# Minibinder swaps against a YqgE/AlgH family protein

The target is a YqgE/AlgH family protein from Spirabiliibacterium: MGQLHHHLLIATPAMDDPFFQRSVIYLCEHNDDGAMGLMLNRMTDTSIAELVSKINFMMADNRRVDSDAVVLLGGPVNLDKGFVLHSKCIPPFERSEAISSDIWLTSSLDVLETLGKPNAPEHYLVTIGCCSWSAGQLEAEIRQNMWLVAPCDARILFDTPYSQRWQSAVALLGISASDLSMEGGRA

Starting minibinder: MDKTSKRIYERFLEKAKEGTLTKEDIDFFPILNWSDDIEEVLKEIKENVGNNKELAEIIEEKLKRYR

All structures and binding outcomes here are computed predictions of the interface, not measurements.

## The binder near target D80, E94 and I128

How would you characterise the binding outcome of Y66F?

Prediction: Binding is about unchanged, so the starting design remains the baseline. Binder Y66, in helix 4, rests against target D80 and hydrogen-bonds to it. Phenylalanine lacks the hydroxyl and only grazes D80, which suggests that this bond contributes little.

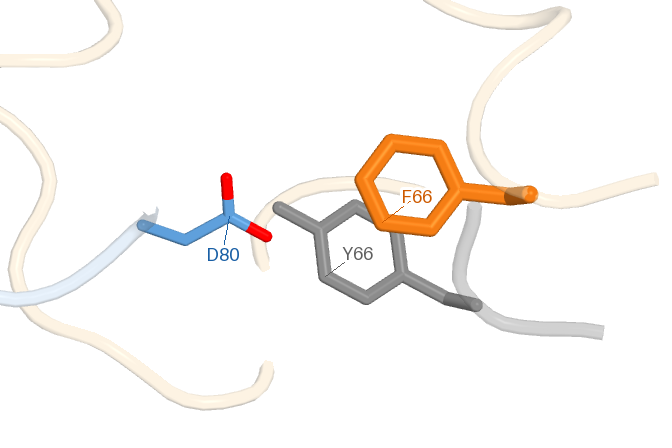
Y66F beside target D80, with the old side chain gray, the new one orange and the target blue. Throughout, dashed lines are the polar contacts of just the one model drawn; a bond that most other predictions lack is treated as absent in the text.

Is the P30A variant a gain or a loss for binding?

Prediction: Seemingly neither, and the baseline stays. At this helix 2 position, proline and alanine both scarcely reach target D80, so there is little contact to change.

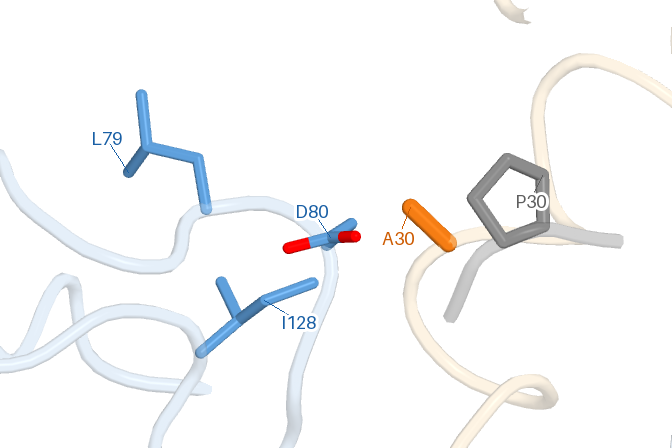
P30A with target L79, D80 and I128.

What does D2S do to recognition of the target?

Prediction: Recognition suffers, and the swap is dropped. Binder D2, in the N-terminal loop, lies against target E94 and S108, close to the negative charges of E94 and D110. Serine might be expected to ease that repulsion, yet the variant cannot be placed reliably on the target, leaving the cause unclear.

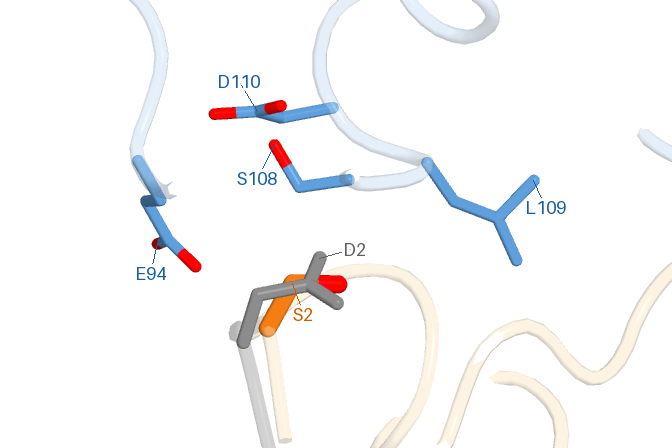
D2S with target E94, S108, L109 and D110.

How would binding shift if the binder took on I31L?

Prediction: It would probably strengthen, and this variant becomes the baseline. In helix 2, isoleucine meets target L51 and I128, whereas leucine keeps only I128. Elsewhere, binder I8 gains contact with target I55, and binder K3 stops packing against target E94. Leucine's different branching may let the binder settle better on this hydrophobic surface.

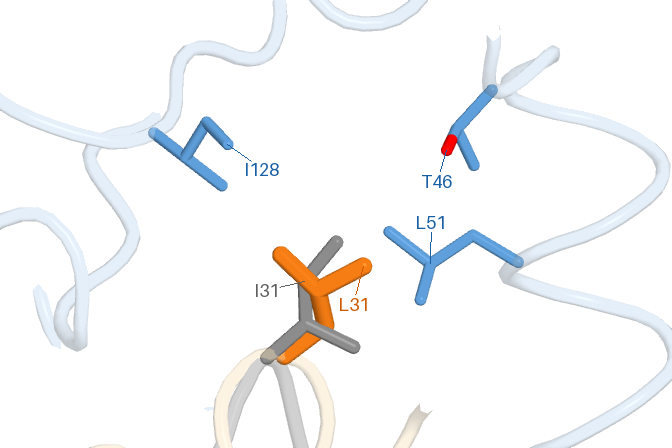
I31L with target T46, L51 and I128.

What is the binding outcome of D2W?

Prediction: Binding is greatly impaired, so aspartate stays. In the baseline, binder D2 contacts target E94 and S108 and hydrogen-bonds to the backbone of target L109. With tryptophan, no dependable binding arrangement emerges. Since both a small and a bulky replacement do worse, aspartate's particular shape and hydrogen bonding may matter.

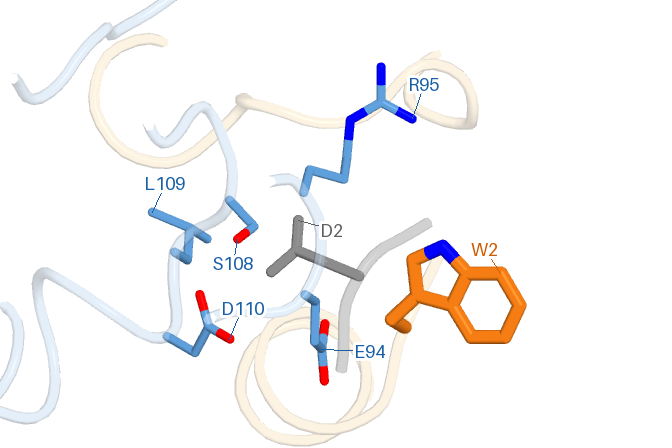
D2W with target E94, R95, S108, L109 and D110.

## The patch around target M58 and the binder's scaffold

Would you call K15M a gain or a loss for binding?

Prediction: Seemingly a gain, and it is carried forward. Both side chains lean from helix 1 onto target M58, but the variant adds contacts between binder I8 and target M58, and between binder F28 and target T46. Uncharged, flexible methionine plausibly suits this greasy neighbour better than lysine does.

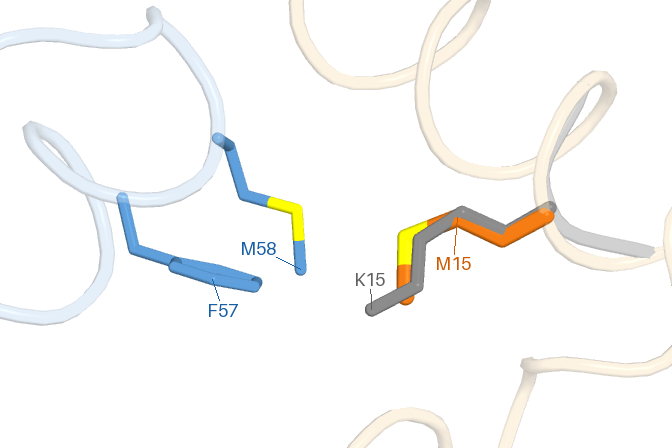
K15M with target F57 and M58.

How does V41L affect recognition of the target?

Prediction: Recognition improves, and the swap joins the baseline. Neither residue at this helix 3 position holds a lasting contact with the target. Binder D25 gains contact with target M58, while binder Y66 loses its hydrogen bond to target D80. The benefit is presumably indirect, perhaps through the way the binder's helices fit together.

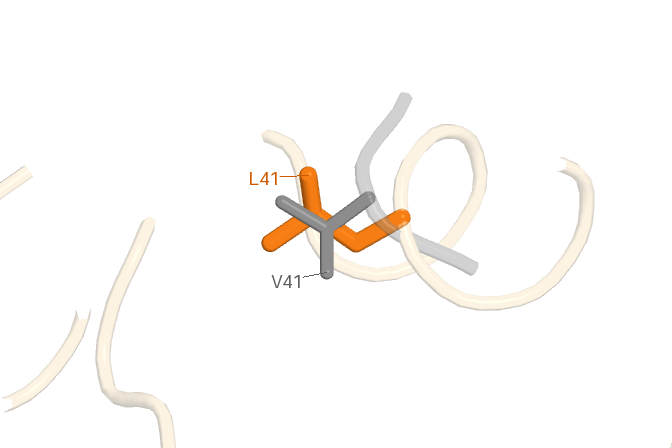
V41L, with no target residue near enough to draw.

How would binding respond to F12M?

Prediction: It would probably not shift, so phenylalanine stays. Either residue in helix 1 sits against target M58, suggesting that this hydrophobic contact does not need an aromatic ring.

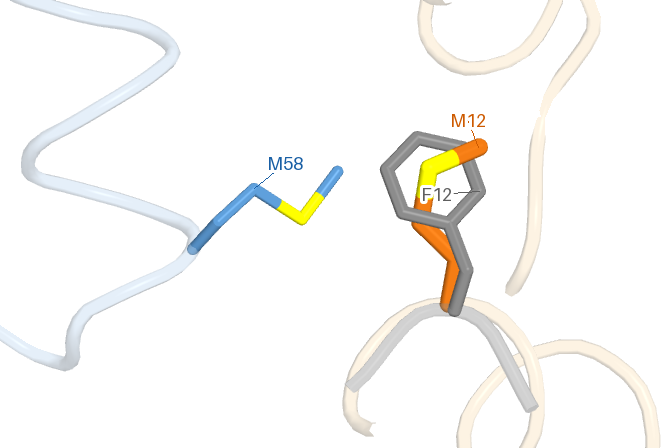
F12M with target M58.

## The binder's loops and helix 2

How would you describe the binding outcome of N33V?

Prediction: Binding improves, and the baseline takes on valine. Before and after, this loop residue only brushes target D80. Packing is actually lost elsewhere: binder D2 with target E94, binder I8 with target I55, and binder W34 with target V84. The contacts do not explain the improvement.

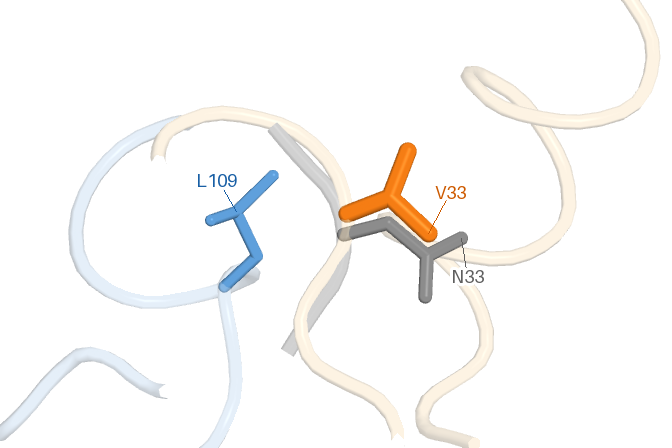
N33V with target L109.

In your view, does binding gain or lose from M1Y?

Prediction: Seemingly it loses, and the swap is set aside. Binder M1 makes glancing contact with target E94 and R95, and tyrosine with R95 alone. Binder T4 also loses contact with target M59, though these small changes offer no clear cause.

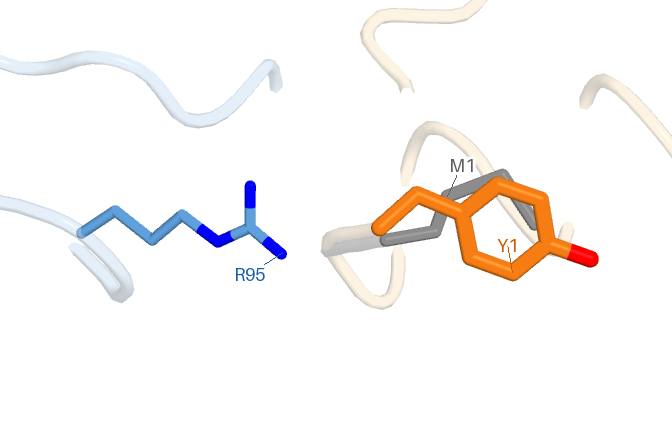
M1Y with target R95.

Could you explain the effect of E24K on recognition?

Prediction: Recognition looks essentially the same, and the baseline holds. Binder E24, in helix 2, now only skims target K54, and lysine finds no steady partner, which may be why reversing the charge is tolerated. Binder F28 gains contact with target L51, while binder T4 loses target M59.

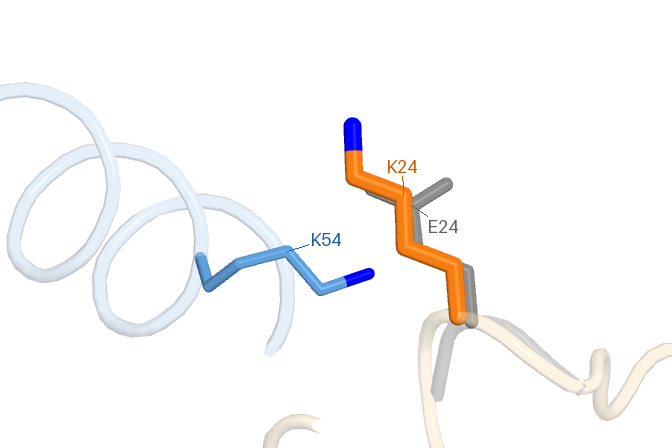
E24K with target K54.

How would binding change if the binder carried L32R?

Prediction: It would likely weaken sharply, so leucine stays. Binder L32, in helix 2, nestles against target K54, I55 and M58. Arginine keeps these contacts and adds a hydrogen bond to the K54 backbone, and binder I8 regains target I55. However, binder D25 loses its salt bridge to target K54. A positive charge in this largely hydrophobic site, beside a lysine, probably costs more than the new bond returns.

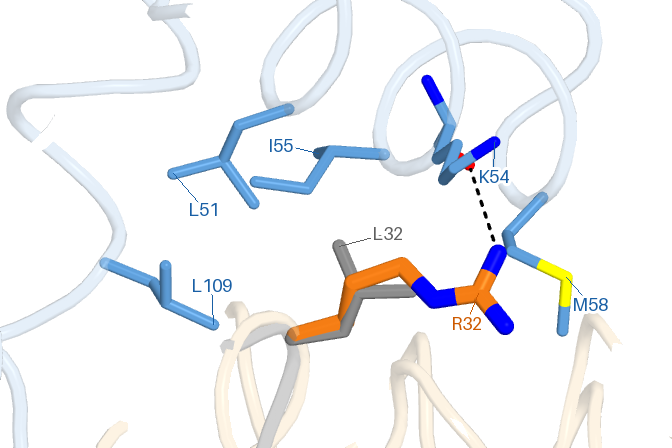
L32R with target L51, K54, I55, M58 and L109.

What binding outcome follows from L32Y?

Prediction: Binding is impaired, and leucine again stays. Tyrosine keeps target K54 and I55 but trades M58 for L51. Binder I8, P30 and W34 gain contact with target I55, D80 and V84 respectively, while binder F28 loses target K54 and binder W34 loses target K81. Together with L32R, this suggests that the site prefers leucine to larger, more polar side chains, even when they bring new contacts.

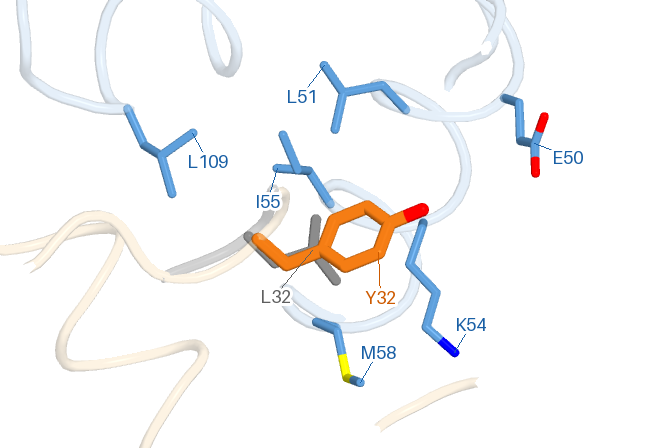
L32Y with target E50, L51, K54, I55, M58 and L109.

## Binder helices 1 and 3 beside acidic target residues

Does R7A count as a gain or a loss for binding?

Prediction: Seemingly a wash, so arginine is retained. Binder R7, in helix 1, touches target M59 and forms a salt bridge with target E113. Alanine keeps only the M59 contact. The bridge may add little, as is common when water competes for charged groups.

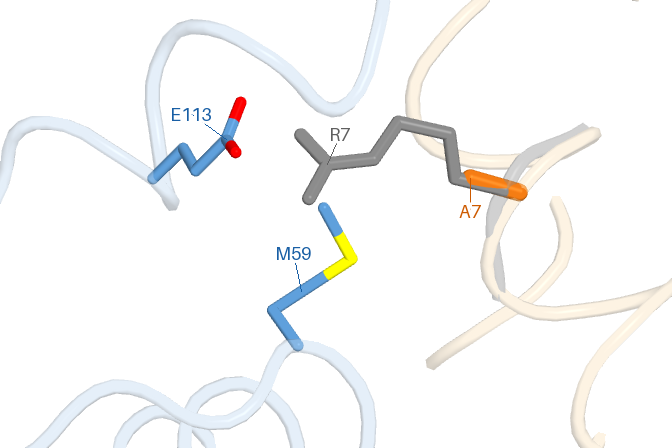
R7A with target M59 and E113.

What effect does K3F have on how well the binder recognises the target?

Prediction: Recognition looks much the same, and the swap is not kept. This helix 1 residue hydrogen-bonds to target E94 through its own backbone, which either side chain allows.

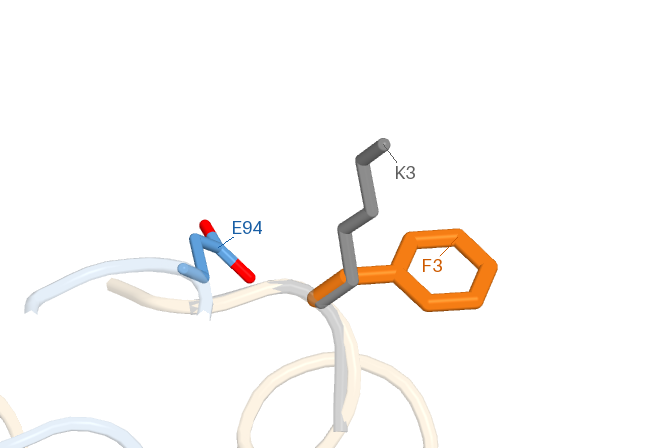
K3F with target E94.

How would binding shift with I38Y?

Prediction: It would probably stay level, leaving the baseline as it is. Isoleucine and tyrosine both lie against target D80 from helix 3, and the larger ring adds no new interaction.

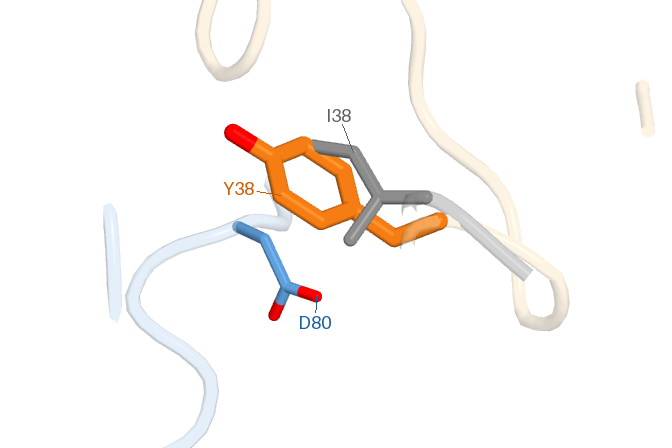
I38Y with target D80.

How would you characterise binding after I38Q?

Prediction: Binding improves, and the swap is kept. Glutamine preserves isoleucine's contact with target D80 and adds a hydrogen bond to its backbone. Binder S35 also forms a backbone-to-backbone hydrogen bond with that residue. These bonds plausibly outweigh the new closeness of binder D36 to the like-charged target D80, and the flexible amide may offer a geometry that tyrosine cannot.

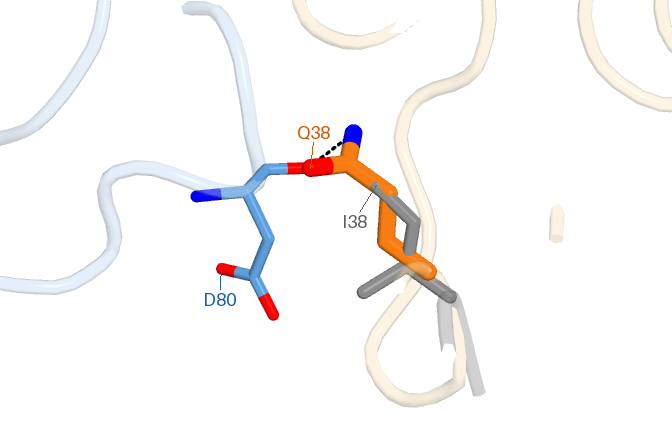
I38Q with target D80.

## The interface as a whole

The best design combines I31L, K15M, V41L, N33V and I38Q. It is predicted to bind far better than the start, with a confidently modelled interface.

Final sequence: MDKTSKRIYERFLEMAKEGTLTKEDIDFFPLLVWSDDQEELLKEIKENVGNNKELAEIIEEKLKRYR

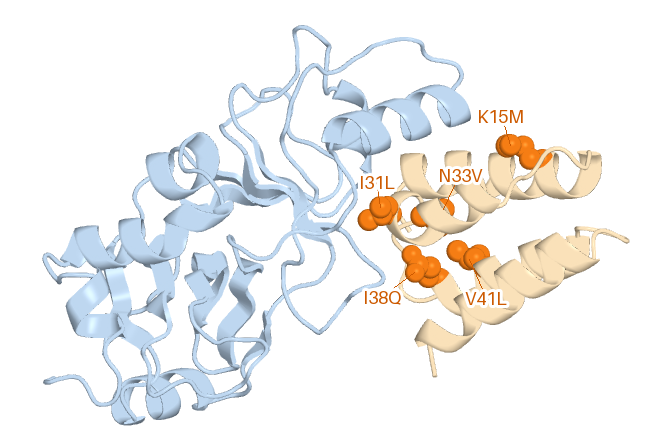
The final complex, with the target pale blue, the binder pale orange and the swapped side chains as orange spheres.

The predictions favor a hydrophobic centre. Binder I8, R11, F12 and M15 gather around target M58, with methionine preferred to lysine at 15 and either phenylalanine or methionine serving at 12. Leucine suits binder position 31, against target T46 and I128, and position 32, against target K54 and I55. Binder F28 covers target T46, E50 and K54, while binder W34 lies among target K81, G82, S107 to L109 and L112, though neither aromatic residue is tested by a swap.

Around that centre, the predictions favor polar side chains that reach the target's backbone: binder D2 to target L109, and binder Q38 to target D80. Binder T4 hydrogen-bonds to target E113, and binder D25 and D36 form salt bridges with target K54 and K81 respectively, although their separate worth is untested. The binder's R7 salt bridge and Y66 hydroxyl appear dispensable, whereas its V33 and L41 are favored despite little direct contact. The swaps predicted to be worth avoiding are serine or tryptophan at binder position 2, tyrosine at 1, and tyrosine or especially arginine at 32.